Mutational analysis of a nanobody against a cupin domain protein

The target is a Cupin 2 conserved barrel domain protein from Ktedonobacterales.

Target sequence: MAIVRATESPRFDLPGVHFFGLLAPGRGSTELCTWRLEVDPVAGANGEPHQLDHEEVFVILEGSLTITIDGQAFDLGAGDALAVPARSLLSVANRTSAKASALVCIQAGFRATMASGEEIGTPPWAV

Starting nanobody, numbered sequentially along the chain: QVQLVESGGGLVQAGGSLRLSCAASGFTFSNNYMYWYRQAPGKEREWVAAIFDGDSSLRYADSVKGRFTISRDNAKNTVYLQMNSLKPEDTAVYYCNVLFIDPDGKLRSYWGQGTQVTVSA

Structure prediction before any mutation:
Amino acid sequence: MAIVRATESPRFDLPGVHFFGLLAPGRGSTELCTWRLEVDPVAGANGEPHQLDHEEVFVILEGSLTITIDGQAFDLGAGDALAVPARSLLSVANRTSAKASALVCIQAGFRATMASGEEIGTPPWAV
Amino acid sequence: QVQLVESGGGLVQAGGSLRLSCAASGFTFSNNYMYWYRQAPGKEREWVAAIFDGDSSLRYADSVKGRFTISRDNAKNTVYLQMNSLKPEDTAVYYCNVLFIDPDGKLRSYWGQGTQVTVSA
Repeated sequence: MAIVRATESPRFDLPGVHFFGLLAPGRGSTELCTWRLEVDPVAGANGEPHQLDHEEVFVILEGSLTITIDGQAFDLGAGDALAVPARSLLSVANRTSAKASALVCIQAGFRATMASGEEIGTPPWAV
Repeated sequence: QVQLVESGGGLVQAGGSLRLSCAASGFTFSNNYMYWYRQAPGKEREWVAAIFDGDSSLRYADSVKGRFTISRDNAKNTVYLQMNSLKPEDTAVYYCNVLFIDPDGKLRSYWGQGTQVTVSA
């Protein structure tokens, strides 16, 4: 059993996109990772497409996100959920003027790879 | 650029110890996560340990907690993995990995070539 308090969540920032680590193997979980994602207004379009070796779930908490899977865009609003298949090319954007946030869940130990084939490994918010 | 070179692997009996080193160059050693991964024959590469510069935030996989210790020496641009109470199932190639955010705000990842650890029964 593990509890991660929001006030203890490690934060990682890319331009326009913010990751807040929750459950992870390094924070007491064994099978699943979770983090909170925040995407600034009109941001995320500069993110490079990537793929993950496990299914990734998004649950939209606030605002709206456009999630592109293998070149096809899907608009999601608060309360919506999406499962991204393993090895699908993925990018996330907020095309609106309001901040958007989502809960993300994926199998522990997952590895990320860029569209170029460069292996990233497990992001720091997920360990 | 970026270069990571692992060393310190070898053959050791079960219950023994080894200390792996990863010498890093070609990037600012601060503002990054340094990782150890391992890959046993026929298996997927798996995360072992992580250390974040500046705060000693340490993370370990459950299979190595209490036996392995990650540390870093910024003066030598080197990260270490002290492996105690080694078991045959620790046999693997051990890789050093760095993730950092470059000046343009992009996440970058680099891997070493690996060092073999073999633990005999």

All structures and binding outcomes described here are computed rather than measured.

1. D102T, in the binder's CDR3, is likely a major setback. D102 has no stable contact with the target, yet the threonine variant cannot be placed reliably on it. The contacts do not explain this result, although the aspartate may help shape the loop.

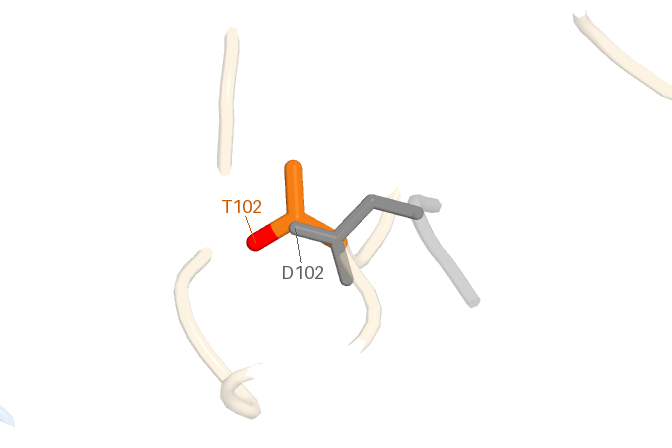
D102T, with the old side chain gray and the new one orange; target residues, blue in close-ups, are too distant to be drawn. Throughout, dashed lines are the polar contacts of just the one model drawn; the text follows the consensus of the predictions, so the two can differ.

2. Once Y33F is introduced in CDR1, the predicted interaction with the target strengthens. Both rings rest against target F12 and P124, which suggests that this nonpolar patch suits a ring without the hydroxyl. Binder R45 loses its backbone hydrogen bond to target R111, but the candidate still becomes the running best.

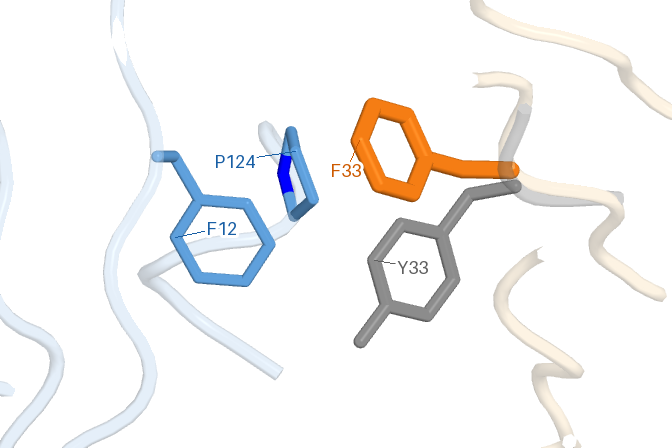
Y33F beside target F12 and P124.

3. In terms of binding, S109W presumably makes the binder far inferior to the running best. In CDR3, S109 lies against target I120 and hydrogen-bonds to the backbone of target E119 and I120, while its own backbone bonds to target E118. The variant has no dependable binding mode, probably because an indole cannot fit where the chains run so close.

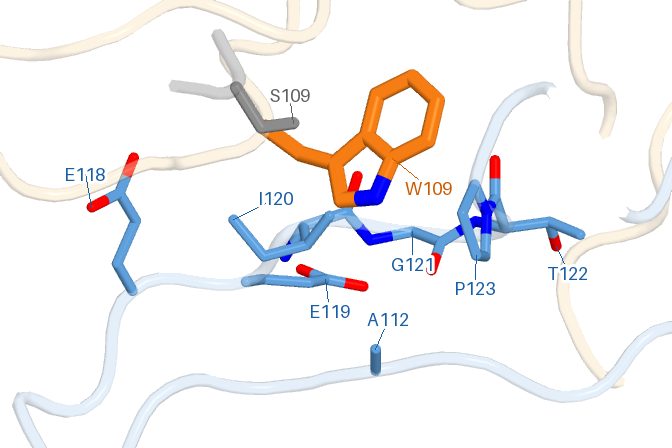
S109W overlaid on the earlier pose, with target A112 and E118 through P123.

4. The L99Y/R108Y variant is expected to lose much of its affinity. In the running best, these CDR3 positions supply a nonpolar contact from L99 to target I120 and a salt bridge from R108 to target E118. No convincing complex forms with the two tyrosines. Crowding, loss of the charge pair or both could be responsible.

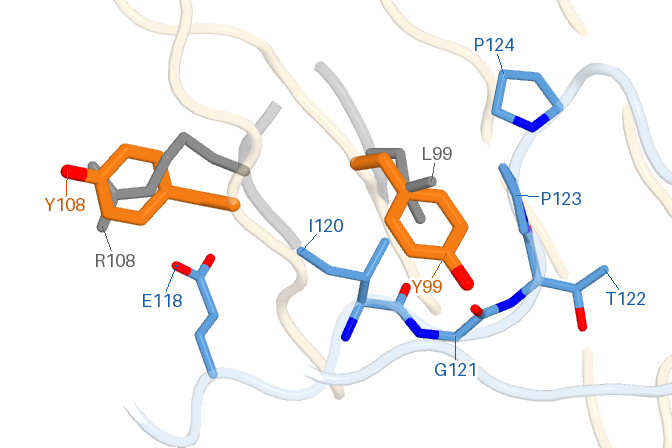
L99Y/R108Y overlaid on the earlier pose, with target E118 and I120 through P124.

5. For the S109N variant, predicted affinity falls sharply relative to the running best. Asparagine can form hydrogen bonds, but no reliable arrangement replaces that of serine against target E118 to I120. As with tryptophan, size is the probable obstacle.

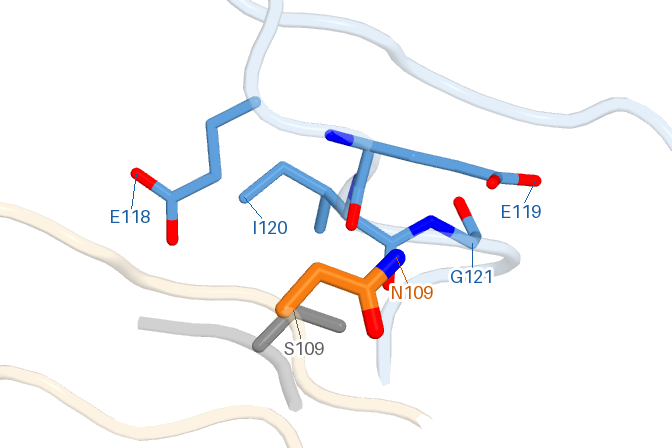
S109N overlaid on the earlier pose, with target E118 through G121.

6. L99F is likely a severe setback. Leucine contacts target I120, whereas phenylalanine leaves the binder's placement uncertain. Both are hydrophobic, so the bulk and rigidity of the ring seem to be the difficulty, which may also apply to Y99 in candidate 4.

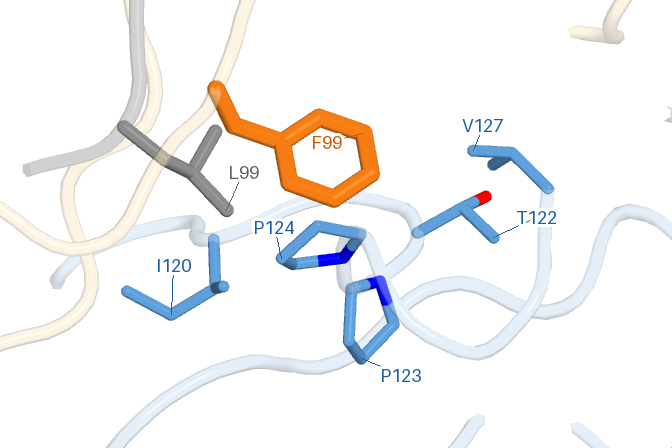
L99F with target I120, T122, P123, P124 and V127.

7. With F29S in CDR1, the modelled interaction strengthens. Neither residue makes a lasting contact with the target, so the contacts offer no explanation, though an effect on loop conformation is possible. F29S joins Y33F in the running best.

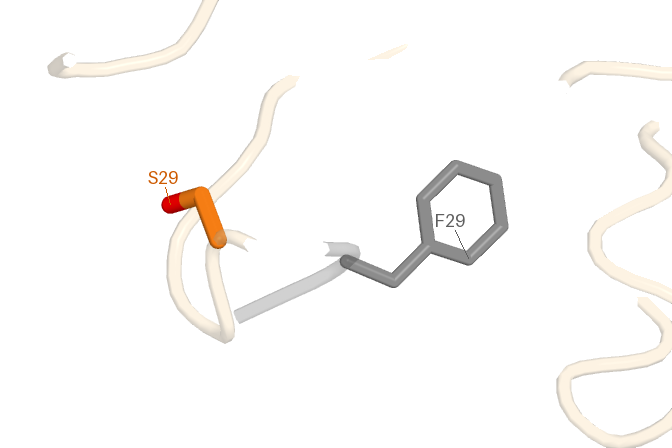
F29S, with the old binder overlaid on the new pose and no target residue near enough to draw.

8. F52L/S109A presumably makes the binder superior to the running best. In CDR2, L52 retains phenylalanine's contacts with target F12, P124 and V127. A109 gives up serine's hydrogen bonds to the target backbone but keeps its own backbone bond to target E118 and its contact with I120. Binder R108 now also rests against target E118. The serine hydroxyl thus appears dispensable, although neither mutation can be credited alone. Both are carried forward.

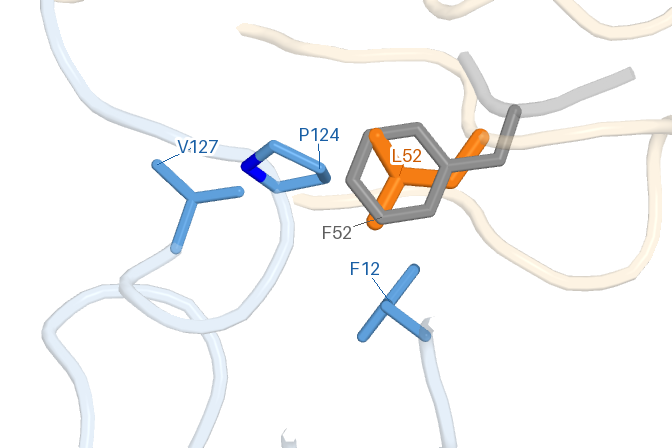
F52L beside target F12, P124 and V127.

9. The F33L variant is predicted to lose substantial affinity. Leucine still touches target P124 but no longer reaches F12. Tyrosine and phenylalanine both span the pair, suggesting that this position needs the reach of an aromatic ring.

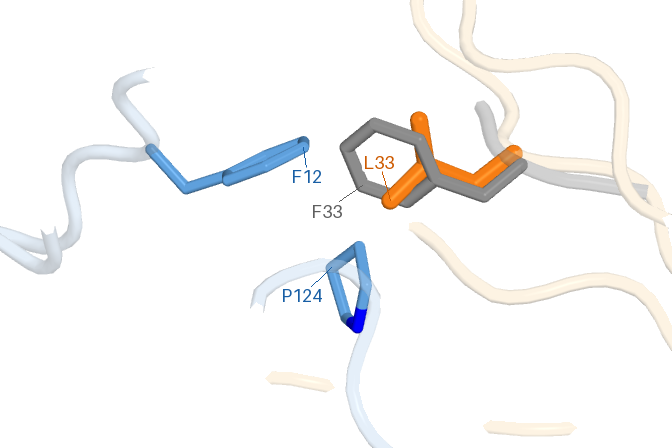
F33L beside target F12 and P124.

10. For the L99E variant, computed affinity stays about level. Glutamate preserves the contact with target I120, plausibly through its methylene groups, and binder L107 gains contacts with target I120 and W125. Position 99 seems to tolerate charge better than a ring. The running best retains leucine.

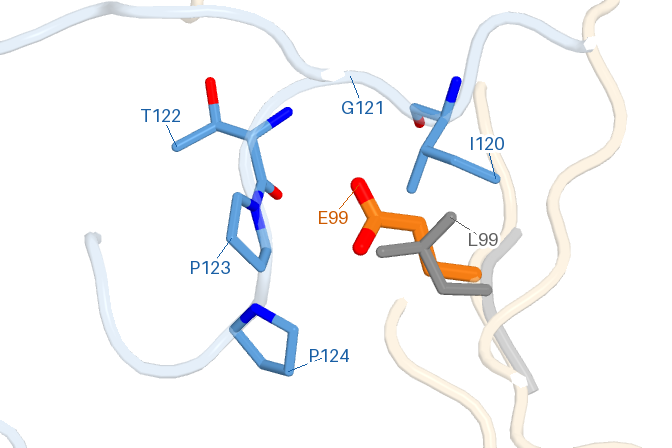
L99E with target I120 through P124.

11. R59Q/L99F is likely a large step backward. In CDR2, R59 lies against target G26, R27 and V127 and hydrogen-bonds to the V127 backbone. Glutamine would remove the like-charge pairing with target R27, but the variant yields no trustworthy complex. Because L99F, beside target I120, is already damaging alone in candidate 6, the effect of R59Q remains unknown.

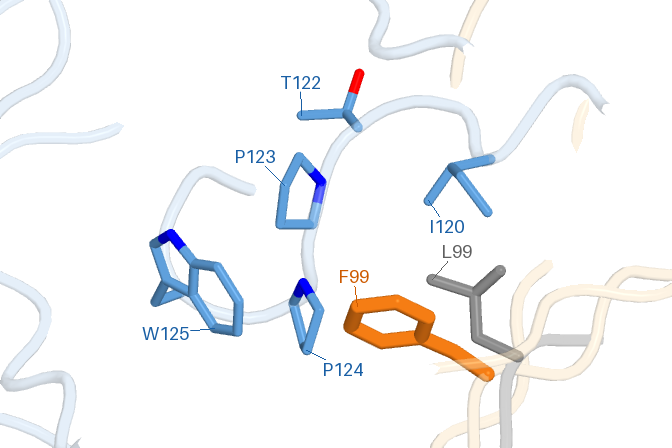
L99F with target I120 and T122 through W125.

12. Once A109V is introduced, the predicted interaction weakens markedly. Valine touches target E118 and I120 but lacks alanine's backbone hydrogen bond to E118. Binder L52 also loses contact with target V127, and binder R108 no longer rests against target E118. The branched side chain may push the closely paired chains apart.

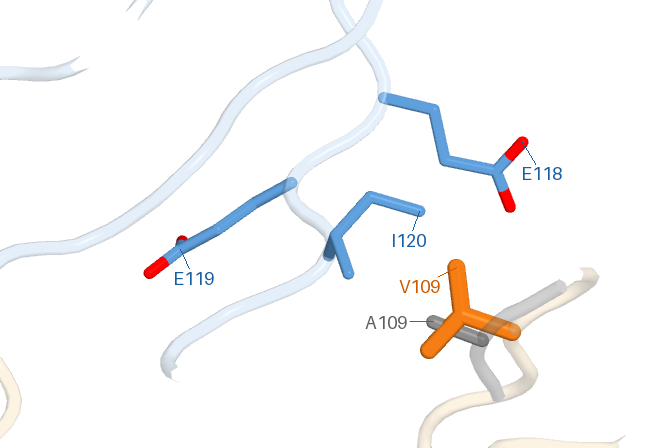
A109V beside target E118, E119 and I120.

13. In terms of binding, Y35S presumably leaves the binder inferior to the running best. Y35, in CDR1, hydrogen-bonds to the backbone of target T122 and touches V127. Serine keeps neither contact, apparently being too short, and binder L52 also loses its hold on target P124 and V127.

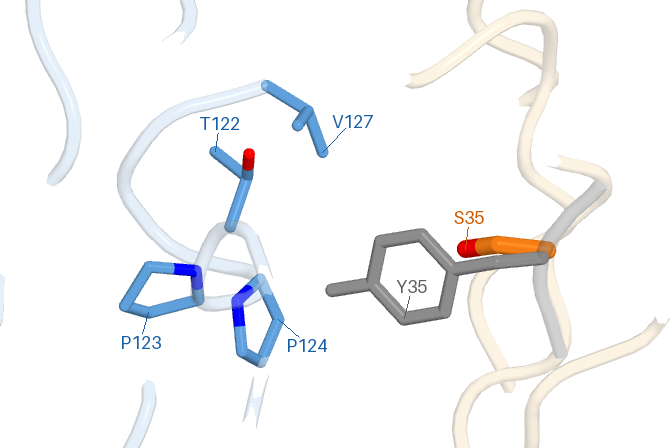
Y35S with target T122, P123, P124 and V127.

14. The G105W variant is expected to lose a great deal of affinity. G105, in CDR3, only grazes target L14 and P15. Tryptophan finds no stable contact, and binder R108 stops resting against target E118. The loop may depend on backbone angles that glycine adopts most easily.

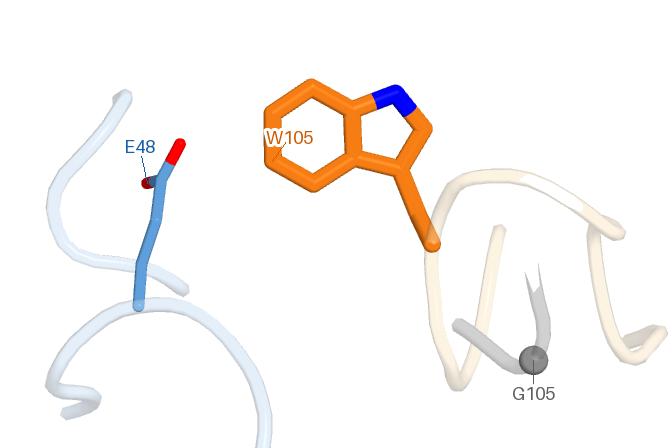
G105W near target E48, with the old binder overlaid on the new pose.

15. For the L52M/I101M variant, modelled affinity falls steeply. The contacts of binder L52 with target F12, P124 and V127, and of binder I101 with target L14, give way to an ill-defined complex. Flexible methionines may fit these surfaces less well than branched side chains, but the two effects cannot be separated.

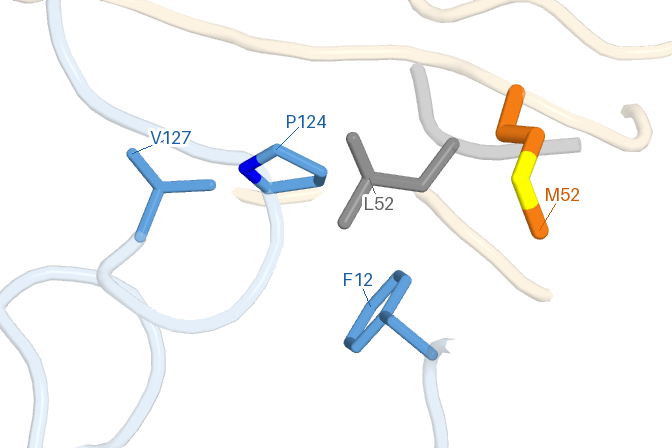
L52M beside target F12, P124 and V127.

16. L52Y is likely a major setback. Tyrosine keeps none of leucine's contacts with target F12, P124 and V127, and binder R108 loses its close fit against target E118. Since phenylalanine occupies this site in earlier designs, the added hydroxyl is a more plausible cause than the ring alone.

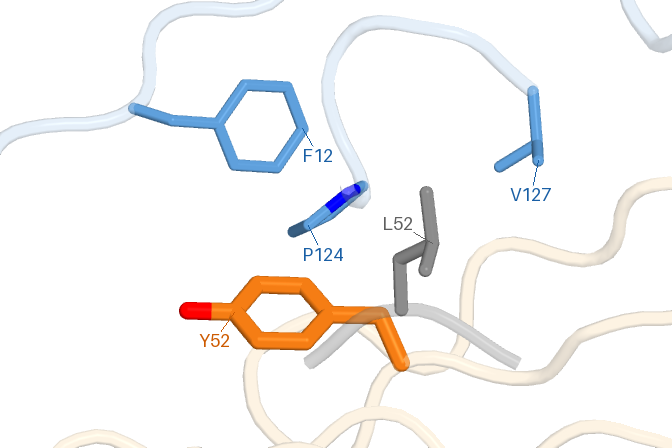
L52Y with target F12, P124 and V127.

The best design overall is candidate 8, which carries F29S/Y33F/F52L/S109A. It is predicted to bind far better than the starting nanobody, and its interface is modelled with confidence.

Final sequence: QVQLVESGGGLVQAGGSLRLSCAASGFTSSNNFMYWYRQAPGKEREWVAAILDGDSSLRYADSVKGRFTISRDNAKNTVYLQMNSLKPEDTAVYYCNVLFIDPDGKLRAYWGQGTQVTVSA

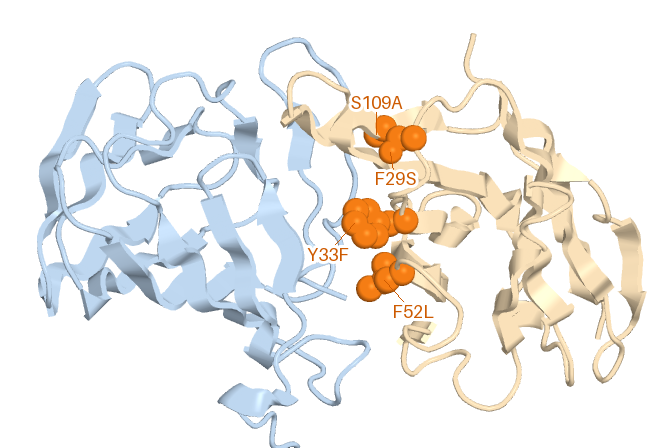
The final complex, with the target pale blue, the binder pale orange and the side chains that differ from the start as orange spheres.

The predictions favor a binder that covers the target's nonpolar F12, P124 and V127 patch and runs closely along its E118 to T122 loop. At the patch, they favor phenylalanine at binder position 33, a nonpolar residue such as leucine at 52, and tyrosine at 35 to reach the target backbone. Along the loop, position 109 needs a very small side chain, and 99 accepts leucine or glutamate. At the margins, the predictions prefer binder S29, D102 and G105, possibly for loop shape.

Framework residues also carry the modelled interface, although no mutation tests them. Binder Y37 and W111 hydrogen-bond to the target backbone, E44 and R45 pair with target R111 and E119 respectively, and W47 covers target P25, G26 and V127. The binder changes to avoid are side chains larger than serine at 109, aromatic rings at 99, tyrosine at 52 and removal of the rings at 33 or 35.